The target is the UPF0122 protein KHW57_04415 from Clostridium sp., possibly a single domain of it: MEEFIYYNELYDIYKPLLTIKQQQYFEEYYYNNLSLSEISENYDISRNAISKQINVIRDKLKDYENKLNLHTKKEKIYKALESTSDHAVAEIIKNII

The starting binder is a nanobody, numbered sequentially along its chain: QVQLVESGGGLVQAGGSLRLSCAASGSIIDYINAGWYRQAPGKQRELVATINNEGKINYADSVKGRFTISRDNAKNTVYLQMNSLKPEDTAVYYCRHLIREGFRYGLYWGQGTQVTVSS

Modelled complex:
């Protein structure tokens, strides 16, 4: 379950680096909670091909994070903001990043 | 912090109907997906129905044509109308929400509501 959440968080950051088709497959599986069989029927592609595409997308998201560390950096910044008493500035920063 | 509270469960005879409600606490809900799952004794939790933030709905094959999911965005509440109930529908029903909170996502479950369908 935590891995499911993690991939959604990576996707929110790195979505623009994926192809439109990859975005569609990810969202059907993770956002719309469709099974691989349901996606297979909707897109007229084999279940094995969808499974491979989901794995490719996961690998890309992890690779982007390994190289860019944007999720890790956001996490550190949000954590640091929890310890500040300047809540107005904290909210401004959260809206930028 | 989001809390989900289910209601509407109970005992009903086969062929009857029940309407489940799942109210989400909190002032602003940026939900991605909301749904109902159920777990019968000795079985794994299974999907019943989902609705996403664009109105796309998915049903398990076992409930298609009998169950209807809907959402009232003003009340942050998702419903499951269950018609033509069968003893096989007996289970604890859980609501689940996938919600975006800033850069974080949260997956939230209700405590469950018992549905018992007698023959």
């Amino acid at each position: 379950m935590e891995e499911f959440i993690y991939y959604n968080e990576l996707y929110d950051i790195y979505k623009p680096l994926l192809t439109i088709k990859q975005q569609q497959y990810f969202e059907e599986y993770y956002y719309n909670n469709l099974s691989l069989s349901e996606i297979s029927e909707n897109y007229d592609i084999s279940r094995n091909a969808i499974s491979k595409q989901i794995n490719v997308i996961r690998d890309k998201l992890k690779d982007y994070e390994n190289k860019l560390n944007l999720h890790t950096k956001k996490e550190k910044i949000y954590k640091a903001l929890e310890s500040t008493s300047d809540h107005a500035v904290a909210e401004i920063i959260k809206n930028i990043i | 912090q989001v809390q989900l509270v289910e209601s509407g469960g109970g005992l009903v005879q086969a062929g009857g109907s029940l309407r489940l409600s799942c109210a989400a606490s909190g002032s602003i809900i940026d939900y991605i997906n909301a749904g109902w799952y159920r777990q019968a004794p000795g079985k794994q939790r299974e999907l019943v129905a989902t609705i996403n933030n664009e109105g796309k709905i998915n049903y398990a094959d076992s409930v298609k044509g009998r169950f209807t999911i809907s959402r009232d965005n003003a009340k942050n509440t998702v419903y499951l109308q269950m018609n033509s109930l069968k003893p096989e529908d007996t289970a604890v029903y859980y609501c689940r929400h996938l919600i975006r909170e800033g850069f974080r996502y949260g997956l939230y479950w209700g405590q469950g509501t018992q549905v018992t369908v007698s023959s």

The site is mostly helical. The binder's CDR3 lies against the target's Phe4 to Asp12 and His71 to Tyr78, while CDR1 and CDR2 meet target residues Glu28 to Leu34. All structures and outcomes here are computed rather than measured. Each variant is built on, and compared with, the best design so far, called the template.

Status of Phe103 to Leu, in CDR3: predicted affinity falls below the template's. The phenylalanine packs against the target's His71, Lys74, Glu75 and Tyr78, whereas the variant finds no reliable binding pose. Leucine is also hydrophobic, so the ring's size and flat face probably matter.

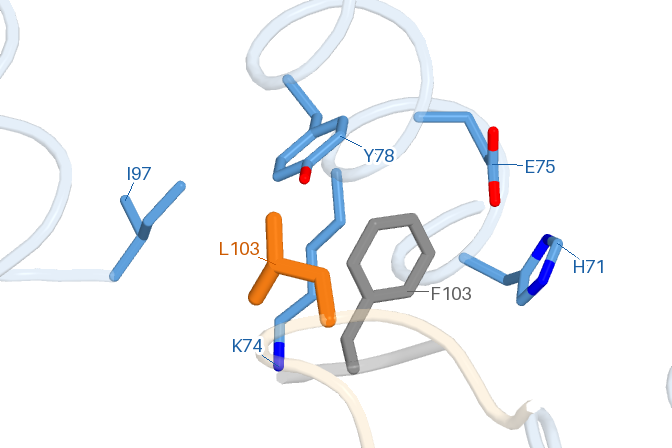
Phe103 to Leu near His71, Lys74, Glu75 and Tyr78, with the old side chain gray, the new one orange and target residues blue. Throughout, dashed lines are the polar contacts of just the one model drawn; the discussion ignores those that don't recur across predictions.

Ile32 to Leu in CDR1, together with Arg104 to Lys in CDR3, is predicted to disfavor binding. Ile32 rests on target Tyr31, and Arg104 forms a salt bridge with target Glu75. The swaps preserve hydrophobicity and charge, yet the docking becomes uncertain. Either could be responsible.

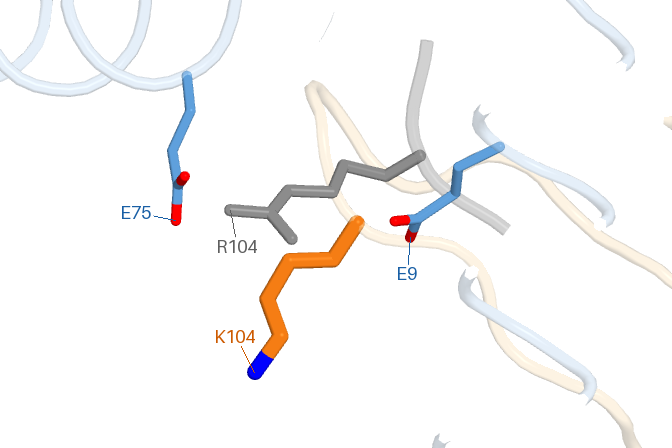
Arg104 to Lys, with target Glu9 and Glu75.

The flag on Leu98 to Ile, in CDR3, is a possible loss of predicted affinity. Leucine packs against target Phe4, and with isoleucine no dependable pose emerges. Isoleucine branches right beside the backbone, which may fit poorly here.

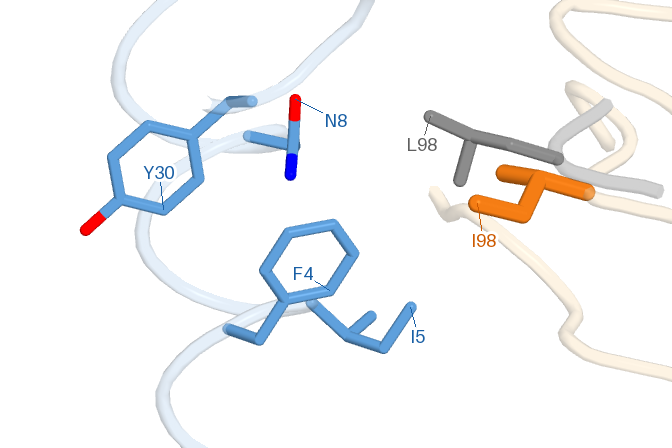
Leu98 to Ile, with target Phe4, Ile5, Asn8 and Tyr30.

Swap Asn52 to Thr in CDR2, and the binder is expected to bind much like the template. The hydrogen bond to target Asn32 disappears and threonine only grazes that residue, while binder Lys56 moves against it. That bond seems dispensable, and the template stands.

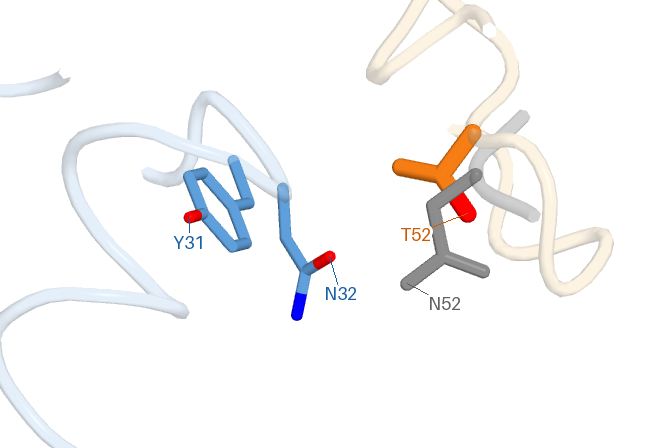
Asn52 to Thr, with target Tyr31 and Asn32.

What Asn33 to Thr in CDR1 and Arg104 to Tyr produce together is essentially unaltered predicted binding. Thr33 still packs on target Tyr31, but hydrogen-bonds to target Asn32 instead of the Tyr31 backbone. Tyr104 replaces the salt bridge to target Glu75 with a hydrogen bond. The pose shifts, and binder Tyr37 and Leu47 gain contacts as Asn52 loses its own. These changes may offset one another, and neither swap is kept.

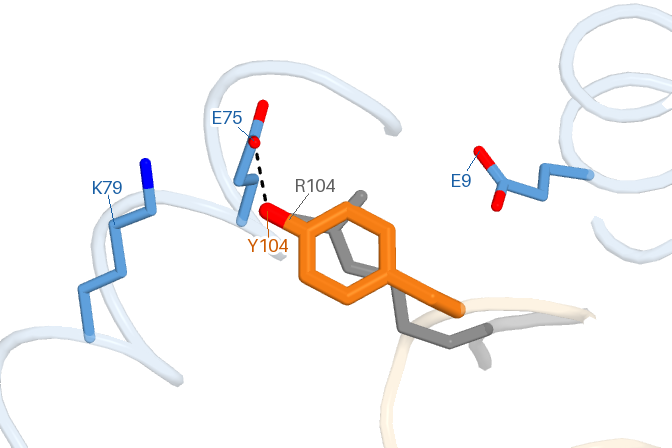
Arg104 to Tyr, with target Glu9, Glu75 and Lys79.

Here is what Asn52 to Leu and Leu107 to Ala do: they lower predicted affinity, leaving the pose unresolved. Leucine cannot make Asn52's hydrogen bond, and alanine lacks the reach that lets Leu107, in CDR3, cover target Met1 and Ile5. Since threonine gives up that bond harmlessly, lost packing or leucine's bulk is the likelier cause.

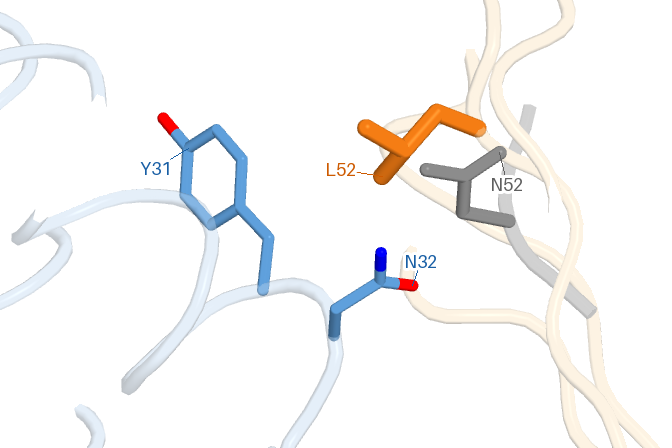
Asn52 to Leu, with target Tyr31 and Asn32.

For Tyr59 to Glu in CDR2 with Phe103 to Ala, predicted affinity is diminished, and no convincing complex forms. Tyr59 only brushes target Glu38, though glutamate could bring like charges together. Alanine removes the ring that lies against target His71 and Tyr78. That fits the leucine result, but this pair does not isolate it.

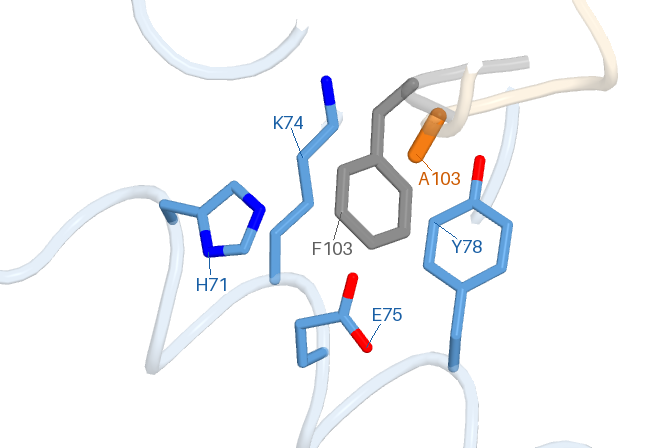
Phe103 to Ala, with target His71, Lys74, Glu75 and Tyr78.

Gly102 to Pro, within CDR3, works against binding in the model. Glycine has no lasting contact with the target, so lost contacts cannot explain why the pose becomes uncertain. Proline's constrained backbone may distort the loop carrying Phe103.

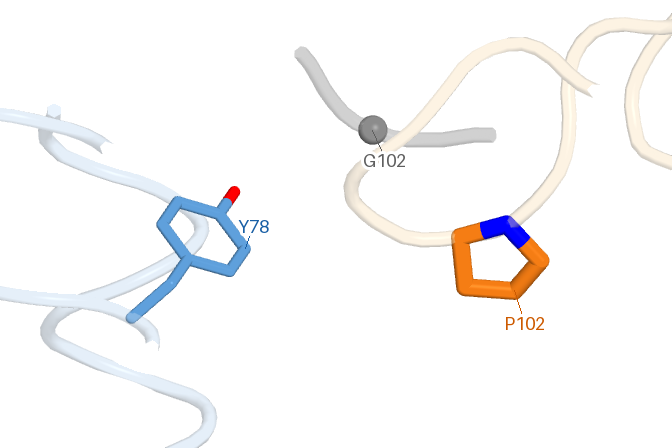
Gly102 to Pro near target Tyr78, with the variant laid onto the earlier design's pose.

Phe103 to Asp is flagged for a large loss of predicted affinity, with no trustworthy pose. The swap removes the aromatic packing and would put a negative charge near target Glu75. Together these may explain why aspartate fares worse than leucine.

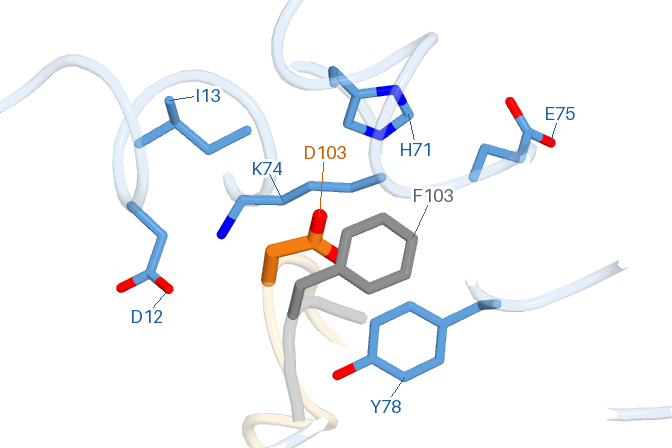
Phe103 to Asp near target His71, Lys74, Glu75 and Tyr78, with the variant laid onto the earlier design's pose.

Swap Leu98 to Met, and modelled binding stays about level with the template's. Methionine leaves target Phe4 for target Asn8 and Tyr31, while binder Asn52 stops packing on target Asn32. A flexible, unbranched chain apparently finds an equivalent fit. Leucine stays.

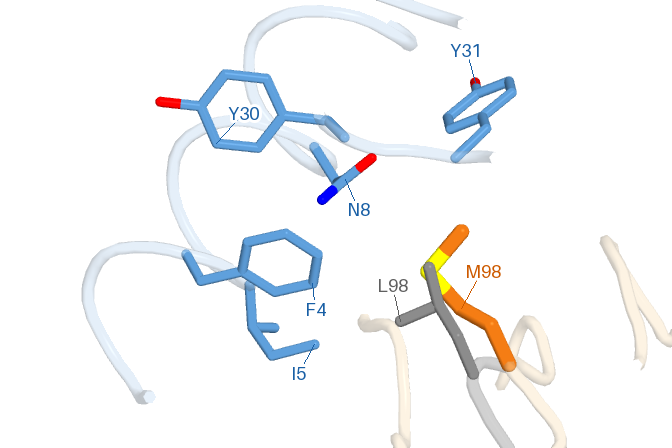
Leu98 to Met, with target Phe4, Asn8 and Tyr31.

Asn52 to Ser with Gly102 to Val produces much weaker predicted binding and no settled pose. Serine may fall short of target Asn32, but threonine's weak contact there is tolerated. Suspicion therefore leans toward valine restricting the loop, though the swaps are not separated.

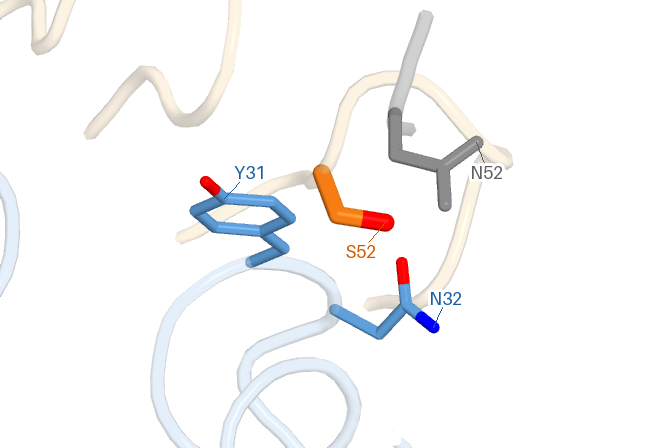
Asn52 to Ser, with target Tyr31 and Asn32.

Here is what Asn58 to Arg in CDR2 and Gly102 to Phe do: they raise predicted affinity. Asn58 packs on target Leu34, whereas the longer, positive arginine forms a salt bridge with target Glu28. Phe102 adds packing against target Tyr78 and Lys94, so this position need not be glycine. The pose shifts, and binder Asn33 and Tyr37 now hydrogen-bond to target Asn32 while Asn52 lets go. Both new side chains plausibly help, and the pair enters the template together.

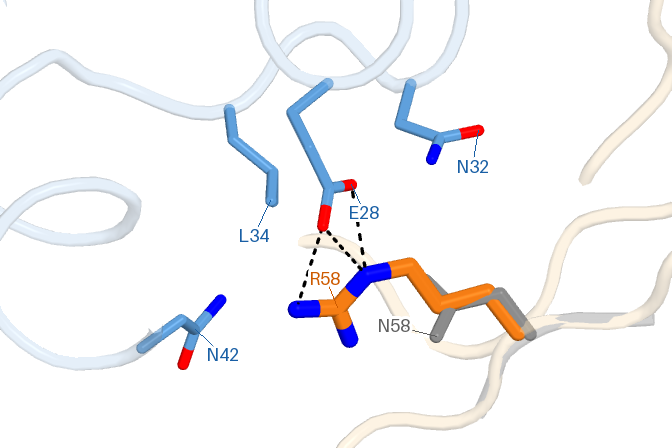
Asn58 to Arg, with target Glu28, Asn32 and Leu34, and the old binder laid onto the new pose.

Status of Leu98 to Val: predicted affinity drops sharply. In the new template leucine packs on target Tyr31, and with valine the docking is unreliable. Valine shares isoleucine's early branching and is shorter still, which suggests that both shape and reach count.

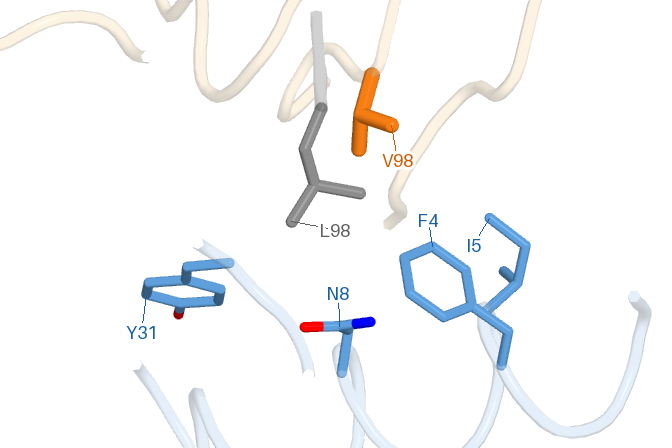
Leu98 to Val, with target Phe4, Ile5, Asn8 and Tyr31.

Asn33 to Gln in the binder disfavors binding in the prediction. Glutamine keeps the packing on target Tyr31 and the hydrogen bond to target Asn32, and adds a bond to the Tyr31 backbone. Binder Arg96, however, loses its packing on target Asn33. The contacts do not clearly explain the decline.

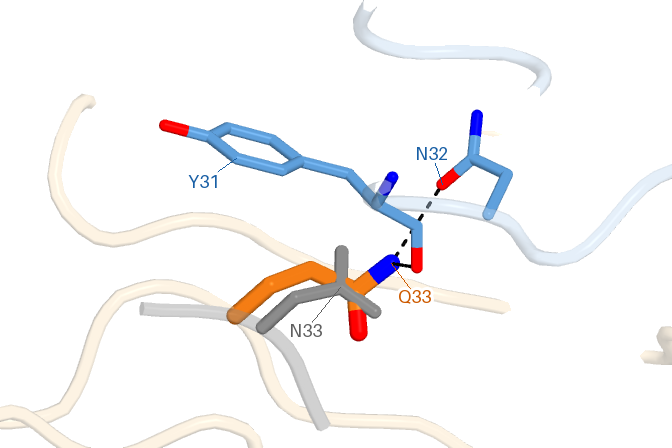
Binder Asn33 to Gln, with target Tyr31 and Asn32.

The flag on Tyr105 to Phe, in CDR3, is a possible gain in predicted affinity. The ring still packs on target Ile5, Asn8, Glu9 and Asp12, and the backbone still bonds to Glu9, but the hydroxyl's bond to Asp12 is gone. Binder Leu98 gains target Asn8, and binder Asn33 switches its hydrogen bond from target Asn32 to the Tyr31 backbone. Perhaps the hydroxyl's bond does not repay the cost of shedding water. Phe105 joins the template.

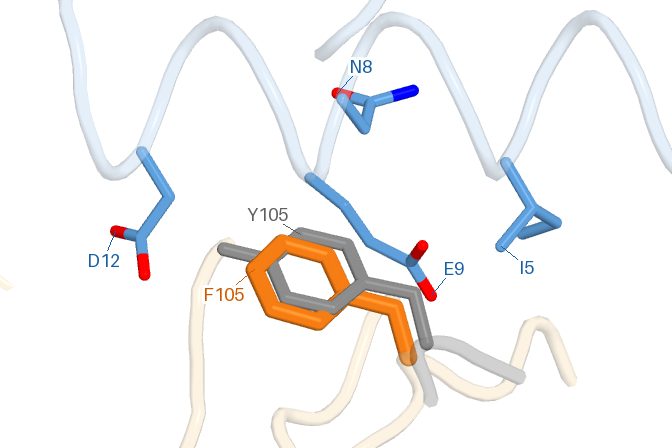
Tyr105 to Phe, with target Ile5, Asn8, Glu9 and Asp12.

Swap Glu54 to Asp in CDR2, and the binder is predicted to bind more strongly. The shorter acid gives up a salt bridge with target Lys15 and hardly reaches it. Meanwhile binder Lys56 pairs with target Glu27, and binder Asn33 bonds to target Asn32 again. The benefit may come from this rearrangement, and Asp54 is carried forward.

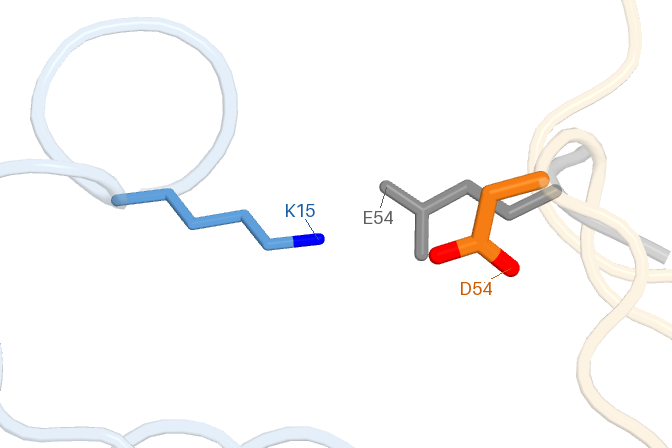
Glu54 to Asp, with target Lys15.

What Arg58 to Pro and Leu98 to Ile produce is weaker predicted binding. Proline loses the salt bridge with target Glu28, while Ile98 keeps leucine's contact with target Tyr31. Binder Leu47 and Thr50 stop packing on target Asn32, and Asp54 comes close to the like-charged target Glu27. New contacts from binder Arg96 and Phe102 apparently do not compensate. Isoleucine also does poorly alone, so proline cannot take all the blame.

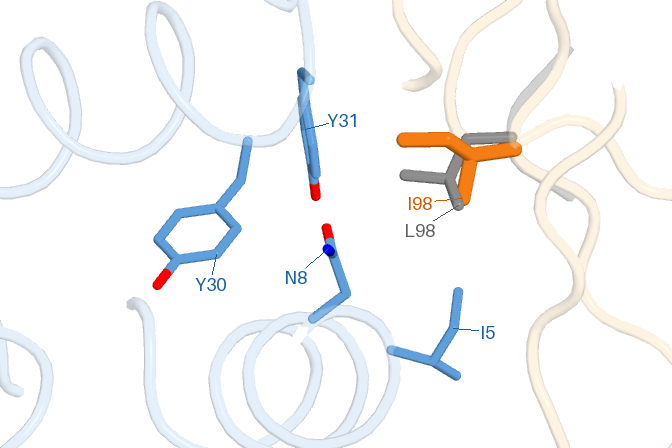
Leu98 to Ile, with target Ile5, Asn8, Tyr30 and Tyr31.

The best design overall carries Glu54 to Asp, Asn58 to Arg, Gly102 to Phe and Tyr105 to Phe. It is predicted to bind far better than the start, with moderate confidence in its interface: QVQLVESGGGLVQAGGSLRLSCAASGSIIDYINAGWYRQAPGKQRELVATINNDGKIRYADSVKGRFTISRDNAKNTVYLQMNSLKPEDTAVYYCRHLIREFFRFGLYWGQGTQVTVSS

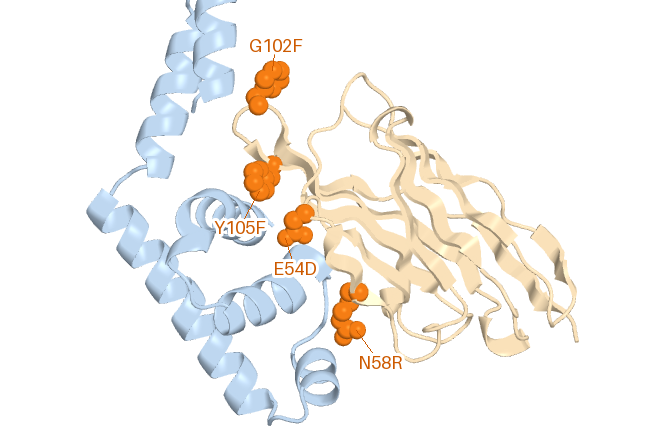
The final complex, with the target pale blue, the binder pale orange and side chains that differ from the start as orange spheres.

Against this target, the predictions favor aromatic rings in CDR3: Phe103 against the target's His71 to Tyr78 patch, and Phe105, preferred to tyrosine, against its Ile5 to Asp12 patch. Phe102 on target Tyr78 is also favored, though tested only alongside Arg58. Positive side chains suit the target's acids, with Lys56 meeting Glu27, Arg58 meeting Glu28, Arg100 meeting Asp12 and Arg104 now meeting Glu9.

Around target Tyr31 and Asn32, the models favor hydrophobic packing from binder Ile32 and Leu98, where methionine also serves, and compact polar residues at binder positions 33 and 52. At position 54, aspartate is preferred to glutamate. They argue against isoleucine or valine at 98, proline at 102, glutamine at 33, and smaller nonaromatic residues at 103, especially aspartate.